# Designing a nanobody against a DUF2513 protein

The target is a bacterial DUF2513 domain-containing protein. Its site spans helix, strand and loop residues, mixing acidic, small polar and hydrophobic side chains.

Target sequence: MDNLEHFDICVGRVFKILLENFPLKSDIVVSDLILEKNTTGLDKIYYHSILYLEELELIKIETKTISPSAFLGVRLSAKGLSVLRATPKSIQSKESLADRILNFSHKTNNEILKNTISYIFELIK

Starting nanobody: QVQLQESGGGLVQPGSSLRLSCAASGFNFHLHEMHWVRQAPGKGPEWVSIIYKDPNRKNYATSVKGRFSISRDNPSKTLYLQMNSLRPEDSAVYYCARGFLIYDSSGRPRLRIYYRGQGTQVTVSS

Backbone model:
């Protein structure tokens, strides 16, 4: 898998956790997000993927830990929640992006996740 | 689903040695630094030792430095604490733990314990 595929998976896993707990805050431990058997370098990719979500103002983070890769007190921002509640017209259902993410499993078709993440980034341009 | 289970405690005489074990499951053990903390009756928790993802990187509280040795076996997901030259003041419940270093309000690094096991009792008395 390339870095963009890892990014999409990381973002999906993070958004799922935040949606399941919203409006409560979540603690995101990068080592707990990584489910792949080959973990070489993934902690850095995931850590920076989460920082990128904060840079885009899609999430808010209370505390970044000094050591290991973790983020405490994380929640979707108003912008992030609004984007995830959108219903794409091309799907012809009332299923939101949030609904698609909540149903995501790493054992299922990653094309659905990739397309969902792609659409999210189109909305925030 | 993070589980940590300590074992190996007991009642020993001063000067004795004990080896504590901690079986870990439910997380990527090799990707996370691990800690030992202890708590004596009526006292708050005391940090004892850290081992990093790189098993050669370790640190100890001054009260145990030179007597205790932390180690890990990543394939078996097991954390160890070798305790030598035990003293009565080492008597406590010992916990293995996952924690995070964060800055406190004074700007000093502080450990926040996030997960720990049920602990194993170590009693050092004559």
């Amino acid at each position: 898998m390339d870095n963009l595929e890892h990014f999409d998976i990381c973002v999906g896993r993070v958004f799922k956790i935040l949606l399941e707990n919203f409006p409560l805050k979540s603690d995101i431990v990068v080592s707990d997000l990584i489910l792949e058997k080959n973990t070489t370098g993934l902690d850095k990719i995931y850590y920076h993927s989460i920082l990128y979500l904060e840079e885009l103002e899609l999430i808010k983070i209370e505390t970044k830990t000094i050591s290991p890769s973790a983020f405490l007190g994380v929640r979707l921002s108003a912008k992030g929640l609004s984007v995830l509640r959108a219903t794409p017209k091309s799907i012809q259902s009332k299923e939101s992006l949030a609904d698609r993410i909540l149903n995501f499993s790493h054992k299922t078709n990653n094309e659905i996740l990739k397309n969902t993440i792609s659409y999210i980034f189109e909305l925030i341009k | 689903q993070v589980q940590l289970q300590e074992s190996g405690g007991g009642l020993v005489q001063p000067g004795s040695s004990l080896r504590l074990s901690c079986a870990a499951s439910g997380f990527n053990f090799h990707l996370h630094e691990m800690h030992w903390v202890r708590q004596a009756p009526g006292k708050g928790p005391e940090w004892v030792s850290i081992i990093y993802k790189d098993p050669n990187r370790k640190n100890y509280a001054t009260s145990v430095k030179g007597r205790f040795s932390i180690s890990r076996d990543n394939p078996s997901k097991t954390l160890y604490l070798q305790m030598n030259s035990l003293r009565p003041e080492d008597s406590a419940v010992y916990y293995c733990a996952r924690g995070f270093l964060i800055y406190d309000s004074s700007g000093r690094p502080r450990l926040r314990i996030y997960y720990r096991g049920q602990g194993t009792q170590v009693t050092v008395s004559s």

Every complex described here is a computed model, and every outcome is a prediction drawn from such models rather than a measurement. Numbering runs sequentially along each chain, not by an antibody scheme. Each trial alters the template, meaning the best binder so far.

## Trial 1

What happens with Y to F at position 52, N to D at position 56 and Y to F at position 114?

Predicted affinity is much higher, and all three changes enter the template. In CDR3, Y114 only grazes target D27 and V29, whereas F114 rests against both and takes over the contact with target L72 from binder F100. Removing the hydroxyl may let the ring settle on this partly hydrophobic surface. The CDR2 positions, 52 and 56, make no lasting target contact before or after, so F114 is the likeliest contributor, though the trial does not isolate it.

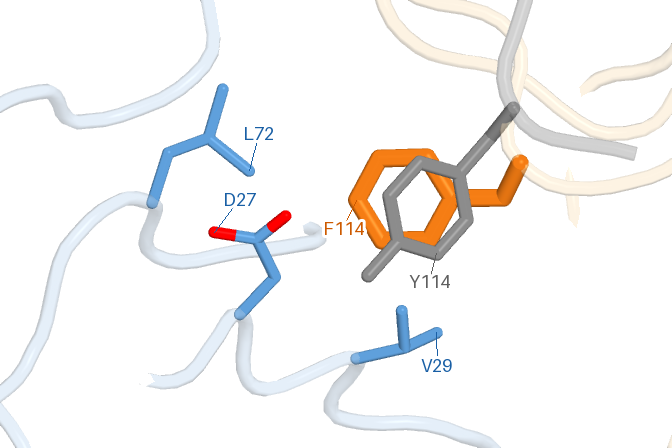
Y to F at position 114 beside target D27, V29 and L72, with the old side chain gray, the new one orange and target residues blue. Each close-up shows one of several predicted models, with close polar atoms joined by dashes; the description keeps to bonds found in a majority of the models.

## Trial 2

How does F to T at position 100 fare?

It underperforms badly in silico and is dropped. In CDR3, F100 lies against target V29, T65, S69 and A70, but with threonine the binder cannot be placed reliably. The small side chain probably cannot cover the surface that the ring spans.

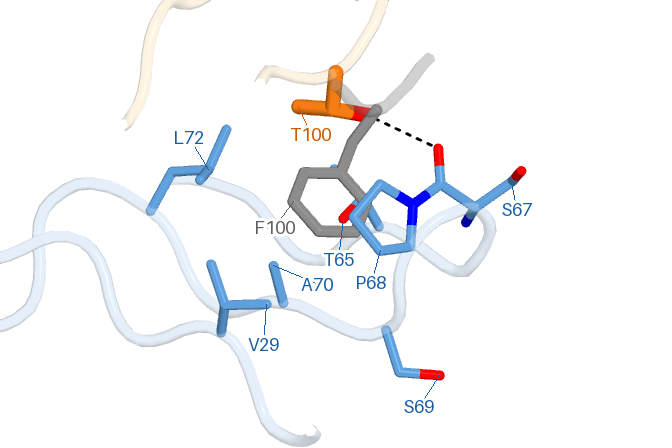
F to T at position 100, with target residues including V29, T65, S69 and A70.

## Trial 3

What does R to Y at position 112 do?

The variant is predicted to bind far worse, so the template stands. R112 in CDR3 forms a salt bridge with target D27, while tyrosine finds no steady partner. Binder F114 also loses its packing against that aspartate. A neutral ring appears to be a poor substitute for the positive charge.

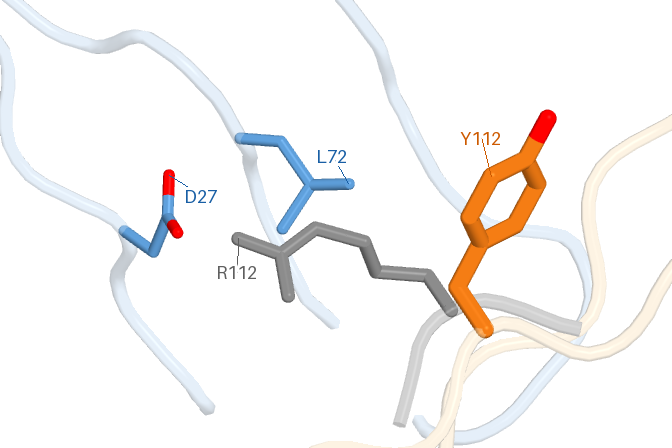
R to Y at position 112, near target D27 and L72.

## Trial 4

What follows from R to S at position 98?

Predicted affinity is much lower, and arginine stays. At the base of CDR3, R98 pairs with target D32. Serine has neither the charge nor the reach for that salt bridge, which may be why the variant has no dependable modelled pose.

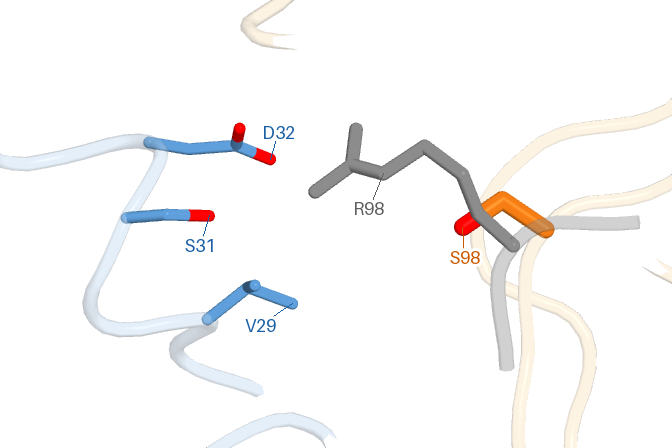
R to S at position 98, with target V29, S31 and D32.

## Trial 5

How does the design respond to H to E at position 30?

It is predicted to bind much worse, and the change is discarded. H30 in CDR1 hydrogen-bonds to target T39, which glutamate only brushes. Losing that bond is the simplest explanation, and adding negative charge near an acidic site may also hurt.

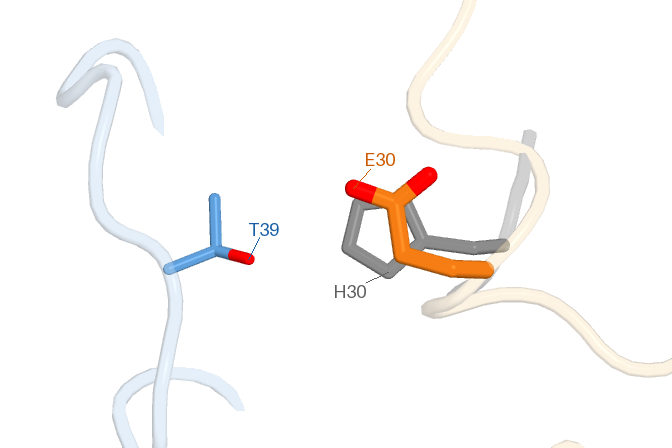
H to E at position 30, beside target T39.

## Trial 6

What is the effect of P to I at position 109?

The variant outperforms the template in silico and replaces it. P109 in CDR3 scarcely reaches target I66, whereas isoleucine packs against it. This added hydrophobic contact plausibly outweighs the loss of packing between binder L31 and target D43.

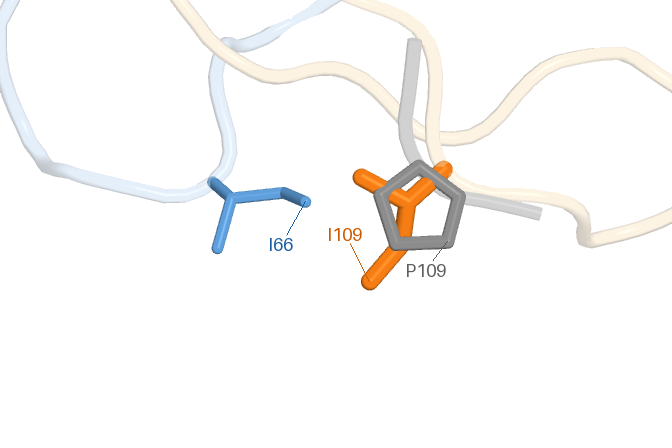
P to I at position 109, beside target I66.

## Trial 7

What comes of combining E to D at position 33, I to V at position 102 and F to R at position 114?

Predicted affinity is far lower, and none is kept. Binder D33 preserves the hydrogen bond to target S67. The shorter V102 still meets target T65 but loses T63. Binder R114 gains a salt bridge to target D27 while giving up packing on V29 and L72. In CDR1, contacts with target I34 and T39 also disappear. The new charge pair seems not to repay these losses, although no single change can be blamed.

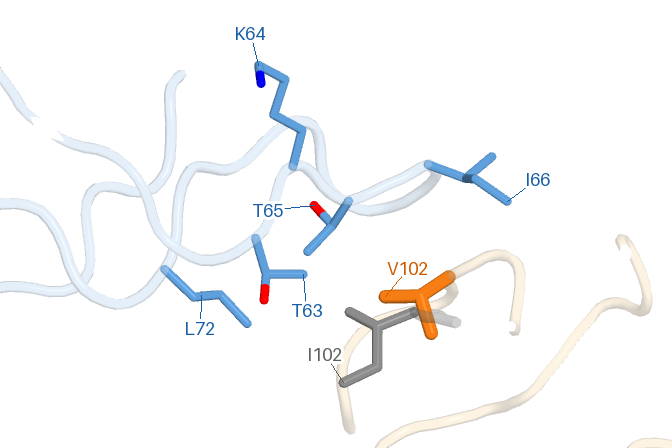
I to V at position 102, with target residues including T63, T65 and I66.

## Trial 8

How does H to K at position 30 compare with the template?

It underperforms by a wide margin in silico, so histidine remains. Lysine loses the hydrogen bond to target T39, and nearby binder N28 loses its bonds to the backbone of target S31 and I34. Since both charges fare poorly here, histidine's shape and hydrogen bonding probably matter more than charge.

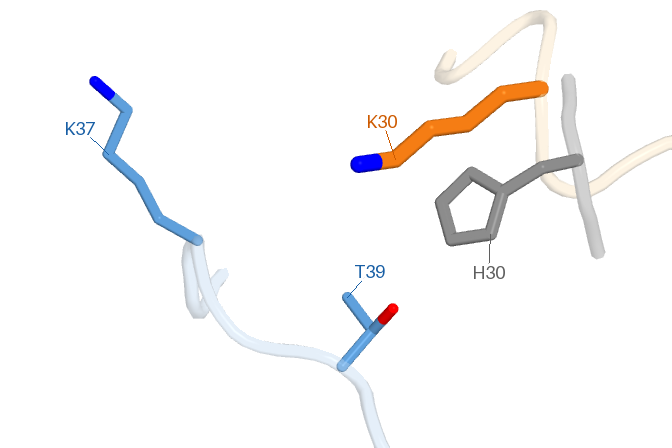
H to K at position 30, near target K37 and T39.

## Trial 9

What results from H to N at position 32, F to Q at position 100 and R to N at position 112?

The combination is predicted to bind far worse and is set aside. In the template, H32 hydrogen-bonds to target S31, F100 covers the patch around target V29 and A70, and R112 pairs with target D27. The variant's placement is too uncertain to read new contacts. Trials 2 and 3 make positions 100 and 112 plausible causes, while the effect of N32 remains unknown.

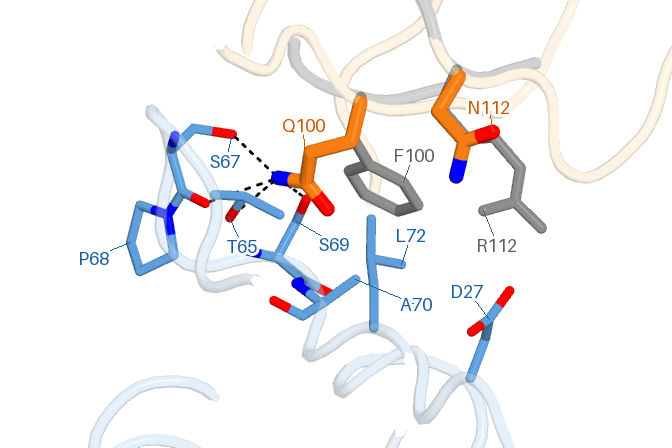
F to Q at position 100 and R to N at position 112, with target residues including D27, T65 and A70.

## Trial 10

What does R to Y at position 112 do now that the template carries I109?

Predicted affinity is again much lower, and R112 is retained. The salt bridge to target D27 vanishes, tyrosine makes no stable contact, and binder F114 slips off target V29 and L72. The side effects differ from those of trial 3, which points to the lost charge pair as the shared cause.

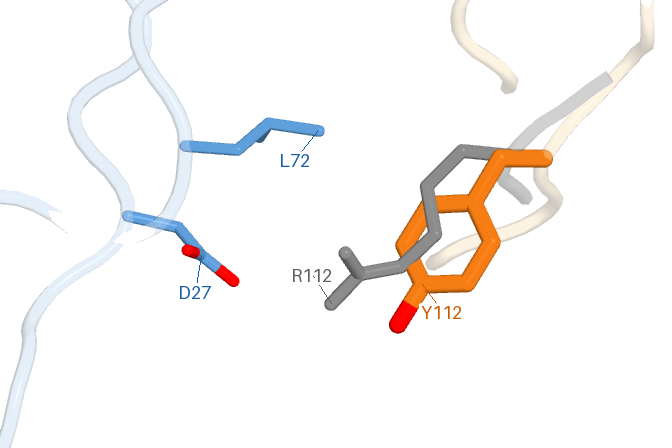
R to Y at position 112, with target D27 and L72.

## Trial 11

How do N to E at position 28, L to H at position 31 and I to F at position 109 fare together?

They underperform heavily in silico, leaving the template as it is. Binder H31 hydrogen-bonds to target S31 and T39, where leucine only packs, and binder F109 still lies against target I66. However, E28 loses asparagine's bonds to the backbone of target S31 and I34, and binder H30 loses its bond to target T39. Unlike asparagine, charged glutamate cannot donate a side-chain hydrogen bond, making it a reasonable but unproven suspect.

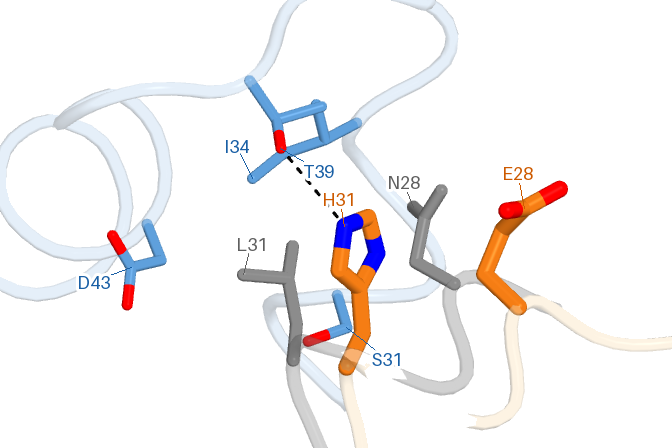
L to H at position 31 and N to E at position 28, with target S31, I34, T39 and D43.

## Trial 12

What happens with I to Q at position 102?

The design is predicted to bind much worse, so isoleucine stays. I102 in CDR3 sits against target T63 and T65, and the glutamine variant yields no trustworthy pose. Threonines offer methyl groups as well as hydroxyls, so this surface may suit a branched hydrocarbon better than a flexible amide.

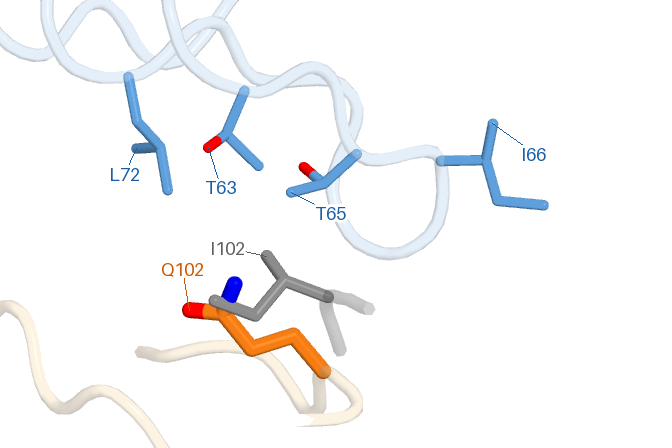
I to Q at position 102, with target T63, T65, I66 and L72.

## Trial 13

What follows from H to S at position 32?

Predicted affinity is higher, and S32 joins the template. This CDR1 position gives up its hydrogen bond to target S31 and now hardly meets it. Meanwhile, binder R98 gains a hydrogen bond to target S31, and binder E33 gains one to target S69. The smaller residue may give its neighbors room to make better contacts.

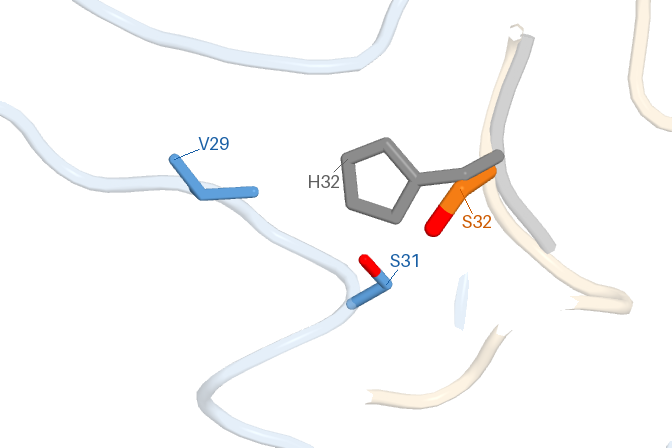
H to S at position 32, near target V29 and S31.

## Trial 14

What is the result of E to L at position 33, F to N at position 100 and L to V at position 101?

The variant greatly underperforms in silico and is not kept. In the template, E33 hydrogen-bonds to target S67 and S69, F100 supplies aromatic packing, and L101 meets target I66 through both packing and a backbone hydrogen bond. No reliable arrangement emerges for the variant. Leucine cannot make glutamate's side-chain bonds and asparagine lacks the ring, but the effects cannot be separated.

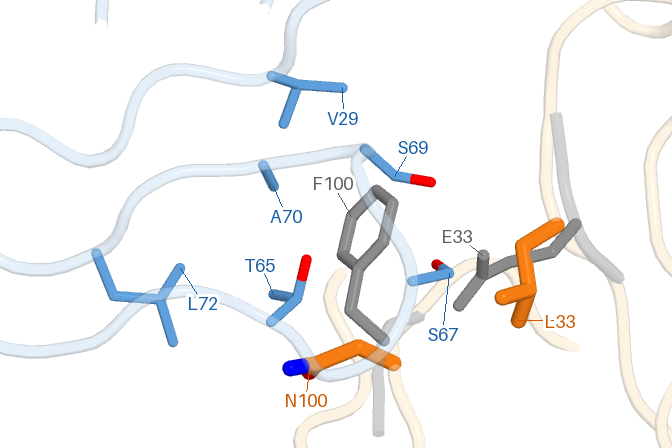
F to N at position 100 and E to L at position 33, laid onto the earlier design's pose, with target residues including V29, S67, S69 and A70.

## Trial 15

How does Y to E at position 103 fare?

Predicted affinity is essentially unchanged, and the template keeps tyrosine. Y103 in CDR3 packs against target I66, which glutamate only skims. That contact may be dispensable because binder L101 and I109 also cover the same residue.

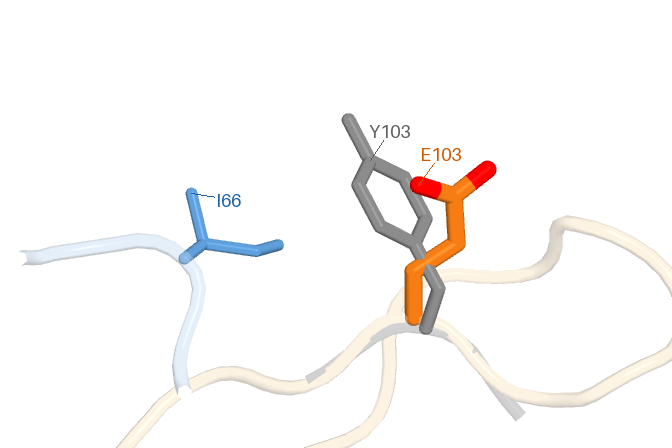
Y to E at position 103, beside target I66.

## What this target wants from a binder

The best design comes from trial 13 and is predicted to bind far better than the start. It carries the new residues S32, F52, D56, I109 and F114.

Final sequence: QVQLQESGGGLVQPGSSLRLSCAASGFNFHLSEMHWVRQAPGKGPEWVSIIFKDPDRKNYATSVKGRFSISRDNPSKTLYLQMNSLRPEDSAVYYCARGFLIYDSSGRIRLRIFYRGQGTQVTVSS

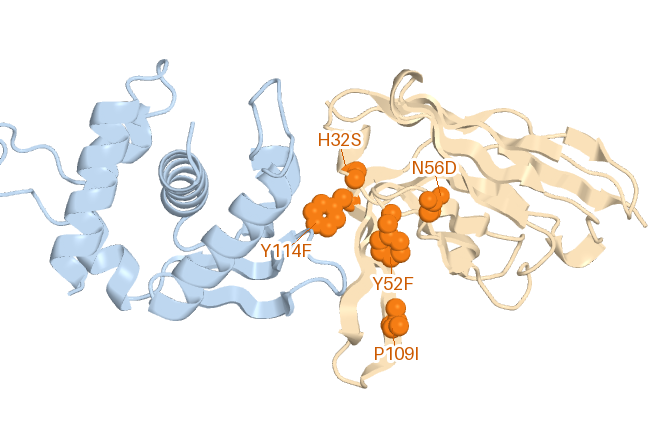
The final complex, with the target pale blue, the binder pale orange and side chains that differ from the start as orange spheres.

The predictions favor a hydrophobic CDR3 face: an aromatic F100 over target V29, T65, S69 and A70, a branched I102 on target T63 and T65, L101 and I109 on target I66, and probably F114 on target V29 and L72. They also favor arginines at binder positions 98 and 112, paired with target D32 and D27. Binder K53 pairs with target D43, though no trial tests it.

In CDR1, the models favor hydrogen bonding from N28 to the target backbone, from H30 to target T39 and from E33 to target S67 and S69, with a small serine at position 32. Of these, only positions 30 and 32 are tested alone.

On the binder, the predictions argue against small or polar residues at 100, glutamine at 102, glutamate or lysine at 30, and removing either salt-bridging arginine.